The target is an S23 ribosomal protein from Candidatus Uhrbacteria, or possibly one domain of it: MTQLSNASFSAPPQDSELSILLDIKDSYLLWHSFLIHLPRLSRYTLGAKIDNLFTEILELALTAKFTRREEKKIFLETLSRKLDQLKFFITLLWEVKGIDAGKHGQISEKLGTIGRRLGGWIQNISKQLQ

The starting binder is a 121-residue nanobody: QVQLQESGGGLVQAGGSLRLSCAASGRTSSLSSMGWFRQAPGTEREFVAAIRILSEYTYYADSVKGRFTISIDKAKNTVYLQMNSLKPEDTAVYYCAAILDDSWSEESAYWGQGTQVTVSS

The two are predicted to dock like this:
């Protein structure tokens, strides 16, 4: 029987904006480890598109982090749209057999987590501007 | 589905050093971070240090900054805690932890059995 250990503890102090940025960075590093083994036909087409979306998302997250609160929302909404595109192209890469189901699952889980945290960030900003 | 094996604890004089190790096995591909917590008798388990596995970004409790260094050997799925300039207040059971999604929730953490570190004055 496999069970997660449940113990009360003090979590590490974390900046939520930094945490999202690090989540995106970790997802890119995982993606990069897949990219170097893609079939040649996918690597320079769909692989290149996915890589560009990842780096654009990193740029948007970094920009949003260092932008005034009232101006952050535009960058975060653009990031959200590009994240949806990224999820779509990752799934397409799996459908054309560029990555296997295990790799698809790993990266999709990370992107899902990013999406949830991004949604929270956008919601928090919207509350504070009201 | 993740097992953690700690080692390296023991008795050391104040000012001394110890190196803790924690090897992860099982379904480790889903892990986001690994780290160390400690608990002295009658206290709550407290955070010591953590590292993100892919980026190797590190976190430290203020009480150990500059004295402890966390590192990882990704090929072995093993994290290390180098503890230098040890003080009696560092005496505790040290627990390795592994976290799935870096939320550090109790539900997403795996724990080792703990290893005793005792620092004598």
């Amino acid at each position: 029987m496999t069970q997660l250990s449940n113990a009360s503890f003090s979590a590490p102090p974390q900046d939520s904006e930094l945490s999202i940025l690090l989540d995106i960075k970790d997802s890119y590093l995982l993606w990069h480890s897949f990219l170097i083994h893609l079939p040649r036909l996918s690597r320079y087409t769909l692989g290149a598109k996915i890589d560009n979306l990842f780096t654009e998302i990193l740029e948007l997250a970094l920009t949003a982090k260092f932008t005034r609160r009232e101006e952050k929302k535009i960058f975060l909404e653009t990031l959200s749209r590009k994240l949806d595109q990224l999820k779509f192209f990752i799934t397409l890469l799996w459908e054309v057999k560029g990555i296997d189901a295990g790799k698809h699952g790993q990266i999709s889980e990370k992107l899902g987590t990013i999406g949830r945290r991004l949604g929270g960030w956008i919601q928090n900003i919207s509350k504070q501007l009201q | 589905q993740v097992q953690l094996q700690e080692s390296g604890g023991g008795l050391v004089q104040a000012g001394g050093s110890l190196r803790l190790s924690c090897a992860a096995s099982g379904r480790t591909s889903s892990l986001s971070s690994m780290g160390w917590f400690r608990q002295a008798p009658g206290t709550e388990r407290e955070f010591v240090a953590a590292i993100r596995i892919l980026s190797e970004y590190t976190y430290y409790a203020d009480s150990v900054k500059g004295r402890f260094t966390i590192s990882i050997d990704k090929a072995k799925n093993t994290v290390y805690l180098q503890m230098n300039s040890l003080k009696p207040e560092d005496t505790a059971v040290y627990y390795c932890a592994a976290i799935l999604d870096d939320s550090w929730s109790e539900e997403s953490a795996y724990w080792g059995q703990g290893t005793q570190v005792t620092v004598s004055s």

The site spans a target loop carrying Phe9 and Pro12, a helix bearing Leu22, Asp23 and Asp26, and a helical stretch from Glu109 to Arg117. The nanobody's framework covers the loop, CDR2 meets the acidic helix, and CDR3 reaches Phe9 and Arg117. Numbering is sequential along each chain, with no antibody scheme. All structures and outcomes here are computed, so real binding may differ.

The first variant pairs D101N with A109L, at CDR3 positions that make no steady target contact. It is predicted to perform far worse than the starting design. No reliable binding pose emerges, and neither mutation can be singled out.

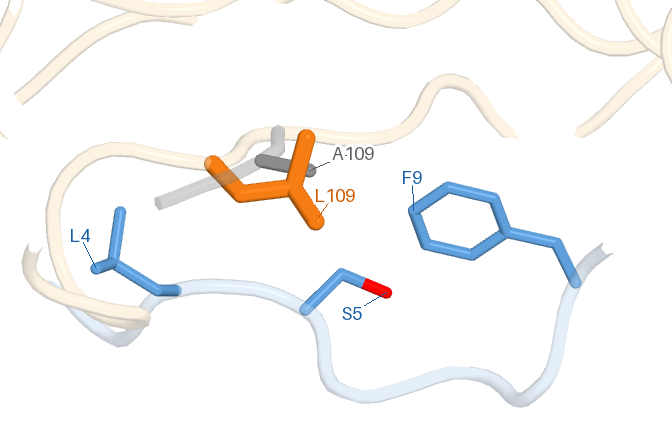
A109L, overlaid on the earlier pose, with the old side chain gray, the new one orange, and target Leu4, Ser5 and Phe9 blue. Only one of the repeated predictions is pictured each time, with dashes for its possible hydrogen bonds; the discussion ignores those that don't recur across predictions.

L100R replaces a CDR3 leucine that also lacks a steady partner. The mutant is expected to bind more avidly than the starting design, and becomes the current lead. Arg100 forms a salt bridge with target Glu109, which probably explains the gain.

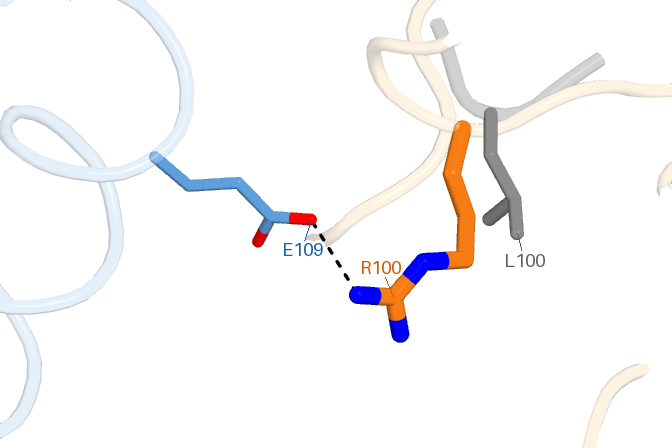
L100R beside target Glu109.

Y59H changes a CDR2 tyrosine resting on target Pro12, while S103W enlarges a CDR3 serine that grazes target Arg117. Predicted affinity for the pair stands far below the current lead's. The binder cannot be placed with confidence. Lost proline packing or tryptophan's bulk could be responsible.

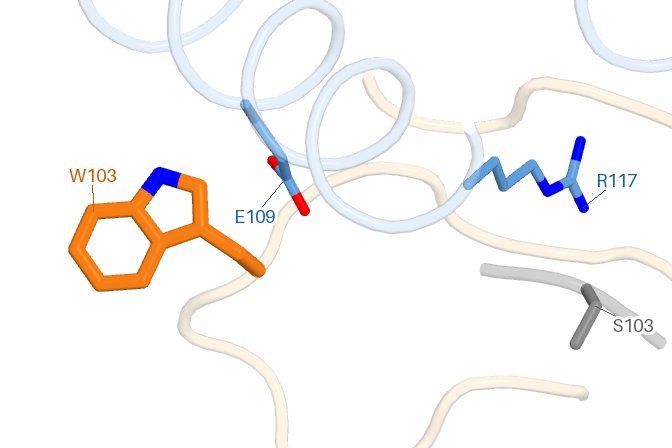
S103W, overlaid on the earlier pose, near target Glu109 and Arg117.

D102F and S103E alter neighboring CDR3 residues that only brush target Arg117. The computed binding call is a gain, and both carry forward. Phe102 lies against target Asp23, Asp26, Lys110, Thr113 and Ile114, while Glu103 touches Thr113 and forms a salt bridge with Arg117. A ring spanning both helices and a new charge pair could each help.

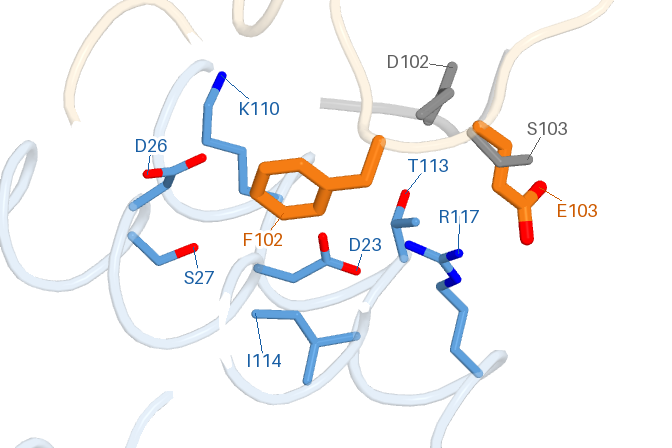
D102F and S103E among target Asp23, Asp26, Thr113 and Arg117, with the old binder overlaid on the new pose.

E103D shortens the binder side chain that reaches target Thr113 and Arg117. Predicted affinity is about unchanged, so Glu103 stays. Asp103 has no steady contact, but binder Asp101 gains a salt bridge to target Lys110 and a backbone hydrogen bond to Thr113, perhaps compensating.

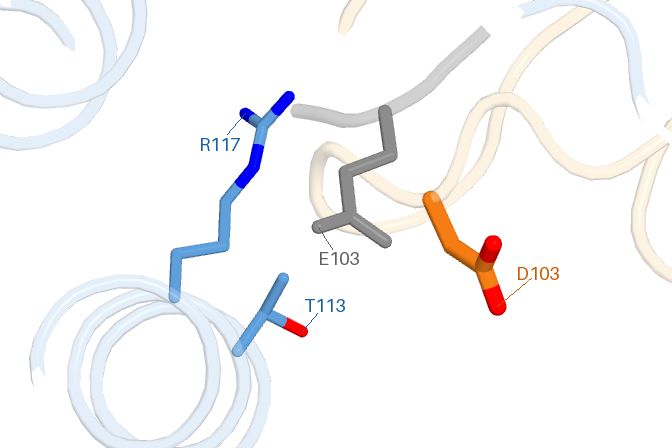
E103D near target Thr113 and Arg117.

F102R swaps the ring spanning the helices for a flexible, positive side chain. This form is predicted to perform on a par with the current lead, which is kept. Arg102 only skims target Glu109 and Arg117. Binder Asp101 again pairs with target Lys110, which may offset the lost packing.

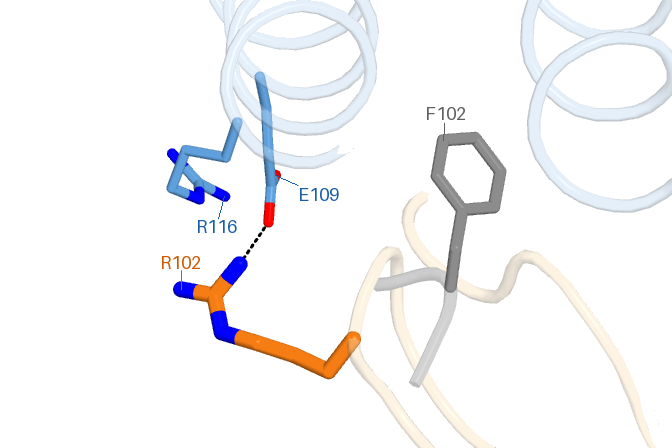
F102R near target Glu109 and Arg116, with the old binder overlaid on the new pose.

F102D returns that same ring to the original aspartate. The mutant is expected to bind less avidly than the current lead. Asp102 makes a backbone hydrogen bond to target Arg117, but sits near Asp23 and Asp26, where repulsion likely compounds the lost packing. With Glu103 still present, this reversal shows that D102F contributes in its own right.

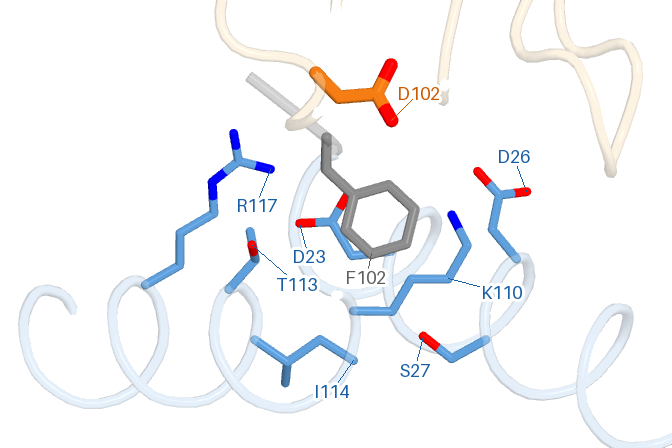
F102D beside target Asp23, Asp26 and Arg117.

R52A and E103Y come together. Arg52 in CDR2 leans on target Leu22 and forms salt bridges with Asp23 and Asp26, while binder Glu103 pairs with target Arg117. Modelled affinity falls far below the current lead's, with no dependable pose. Removing charge pairs on both helices is a plausible cause, though each mutation's share is unknown.

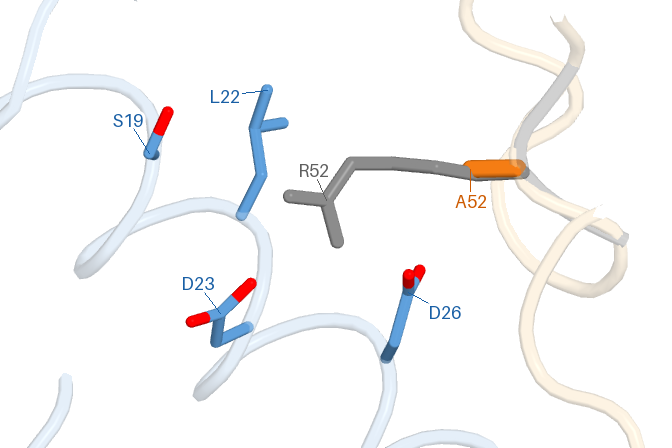
R52A, overlaid on the earlier pose, near target Leu22, Asp23 and Asp26.

S32Y enlarges a CDR1 serine in faint contact with target Lys110, and F102N replaces the helix-spanning ring with a small amide. The predicted result is a loss. Both new residues hydrogen-bond to target Asp23, but apparently cannot make up for losing the ring's packing and binder Glu103's salt bridge to target Arg117.

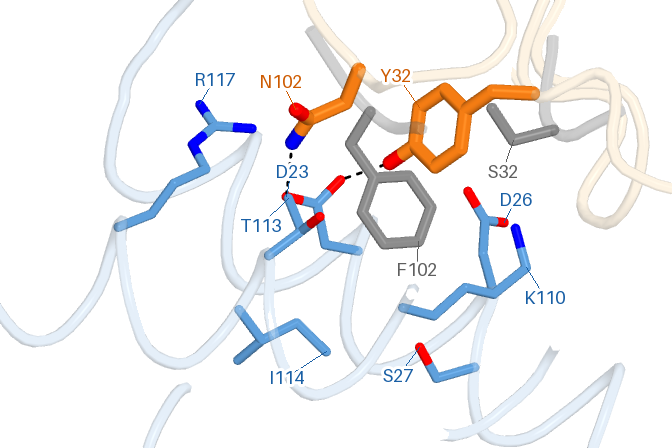
F102N and S32Y near target Asp23, Lys110 and Arg117.

F102N alone removes the same ring from between the helices, leaving binder Ser32 intact. Computed affinity is essentially unchanged, and the current lead keeps Phe102. Asn102 makes a backbone hydrogen bond to target Arg117 without aspartate's charge, which may be why it is tolerated. The previous loss therefore points to S32Y, at least alongside Asn102.

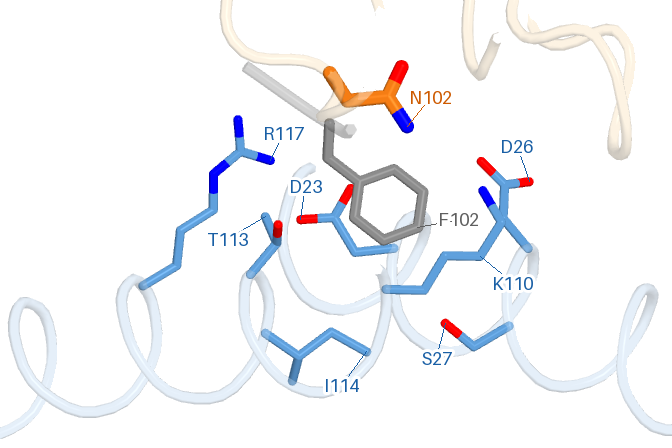
F102N near target Asp23, Asp26 and Arg117.

Next come R100L and D101N. In the current lead, Arg100 rests against target Glu109 and makes a backbone hydrogen bond to Lys110, while binder Asp101 sits near the similarly charged Glu109. This form is predicted to perform better, and becomes the current lead. Leu100 keeps the backbone bond. Asn101 packs against and hydrogen-bonds to target Glu109, adding a backbone bond to Thr113, although binder Glu103 loses its bridge to target Arg117.

Turning repulsion into a hydrogen bond is a likely benefit, but neither mutation is isolated. D101N also appeared in the unsuccessful first variant, a reminder that a pair's result does not settle the value of each member.

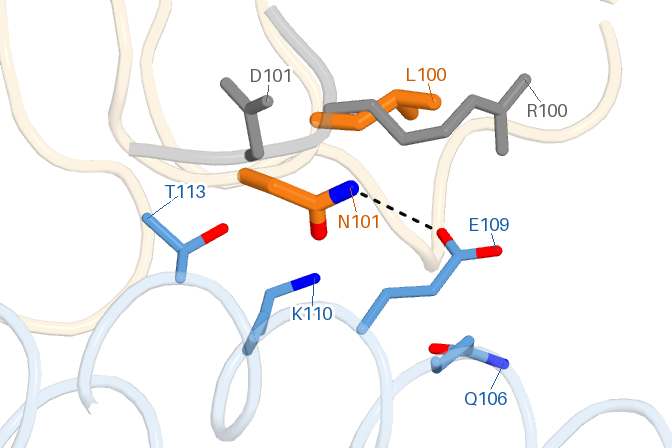
D101N and R100L beside target Glu109, Lys110 and Thr113.

R52F replaces the binder arginine paired with target Asp23 and Asp26, and E106Q neutralizes a CDR3 glutamate touching target Phe9. The mutant is expected to bind far less avidly than the current lead. No convincing pose is found. Phenylalanine cannot supply arginine's salt bridges, though E106Q may also contribute.

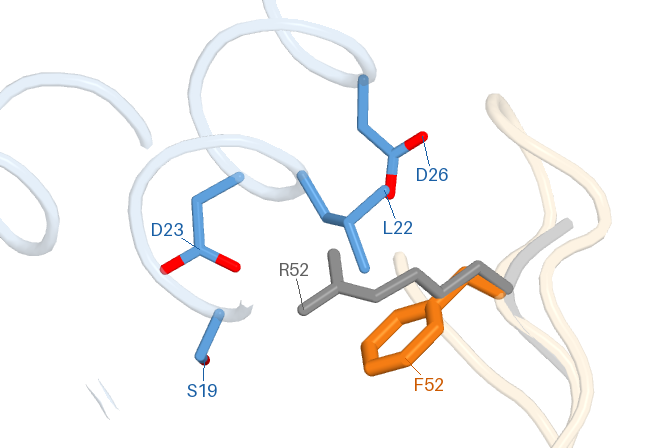
R52F, overlaid on the earlier pose, near target Leu22, Asp23 and Asp26.

F102L trades the ring contacting both helices for a branched hydrophobic side chain. Predicted affinity stands far below the current lead's. Leu102 keeps most of the packing and gains a backbone hydrogen bond to target Arg117, but loses Asp26. Backbone bonds from binder Ser30 to target Lys110 and binder Ser55 to target Asp26 also vanish. Leucine may shift neighboring loops, but the contacts do not fully explain so large a drop when arginine and asparagine were tolerated in the previous lead.

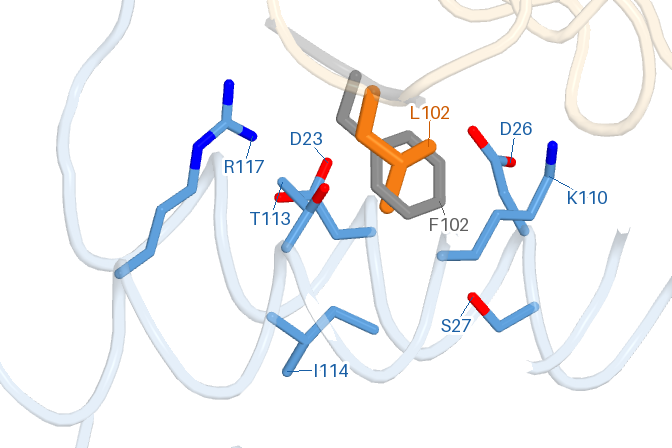
F102L among target Asp23, Asp26, Lys110, Thr113 and Ile114.

Y57I replaces a CDR2 tyrosine lying against target Leu22. The computed binding call is a large loss. Ile57 makes no steady contact, and binder Ser55 loses its backbone bond to target Asp26, while binder Asn101 lets go of target Glu109. Isoleucine probably lacks the reach and shape needed here.

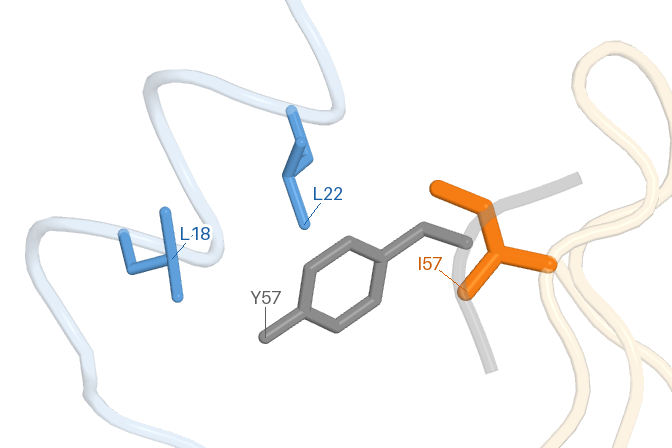
Y57I near target Leu18 and Leu22.

Y57H puts a smaller, more polar ring in place of that tyrosine on target Leu22. Predicted affinity is sharply reduced. His57 still touches Leu22, but binder Ser30 and Leu100 lose their backbone bonds to target Lys110. Contact alone seems insufficient, and tyrosine's particular shape may help seat the binder.

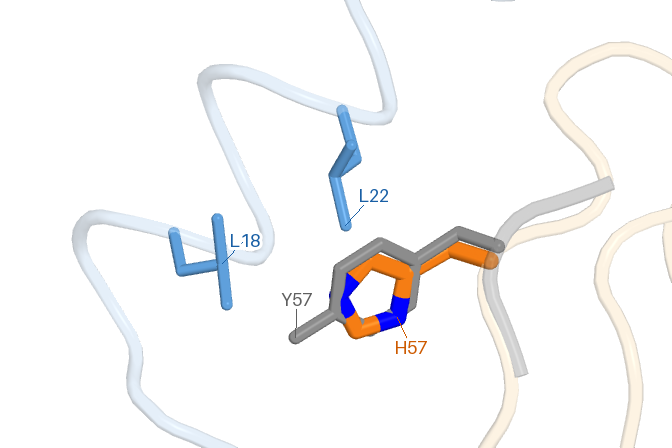
Y57H near target Leu18 and Leu22.

R52V puts a short hydrophobic residue where the binder's arginine meets target Leu22, Asp23 and Asp26. This form is predicted to perform far worse than the current lead, and has no trustworthy pose. As a single mutation, it isolates Arg52's importance, most likely its long reach and positive charge.

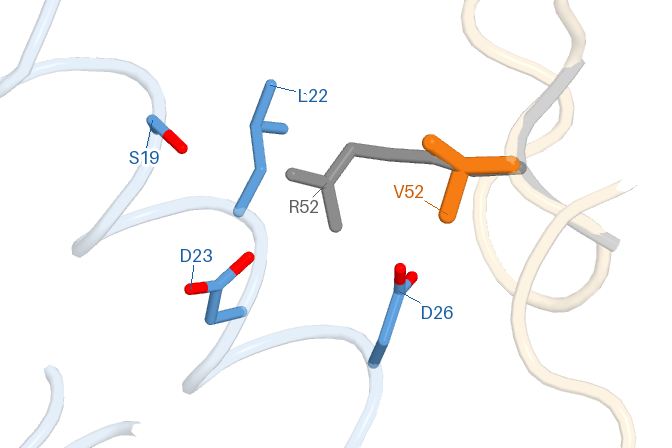
R52V, overlaid on the earlier pose, near target Leu22, Asp23 and Asp26.

The best design overall carries D101N, D102F and S103E, with Leu100 restored, and is predicted to bind far better than the start: QVQLQESGGGLVQAGGSLRLSCAASGRTSSLSSMGWFRQAPGTEREFVAAIRILSEYTYYADSVKGRFTISIDKAKNTVYLQMNSLKPEDTAVYYCAAILNFEWSEESAYWGQGTQVTVSS

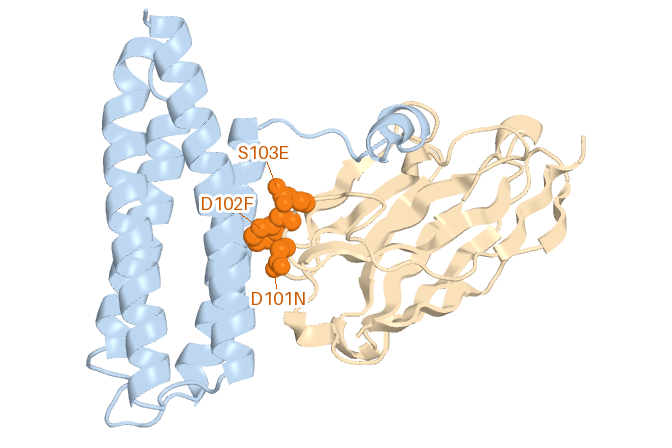
The final complex, with the target pale blue, the binder pale orange and the changed side chains as orange spheres.

The predictions favor a binder anchored through CDR2, with Arg52 facing target Asp23 and Asp26, and Tyr57 on target Leu22. In CDR3, they favor neutral Asn101 beside target Glu109, together with Leu100, and Phe102 across the two helices. Arginine and asparagine matched that phenylalanine in an earlier lead. Binder Glu103 ends up against target Arg117 and paired with Arg116, though aspartate served about as well when tried. The binder's aromatic Phe37, Phe47, Trp104 and Trp111 cover the target's loop, but their importance is untested.

The predictions argue against replacing binder Arg52 or Tyr57, placing aspartate or leucine at 102, and combining Tyr32 with Asn102. Above all, they favor matching each local charge: positive or neutral groups by the target's acids, and negative ones toward its arginines.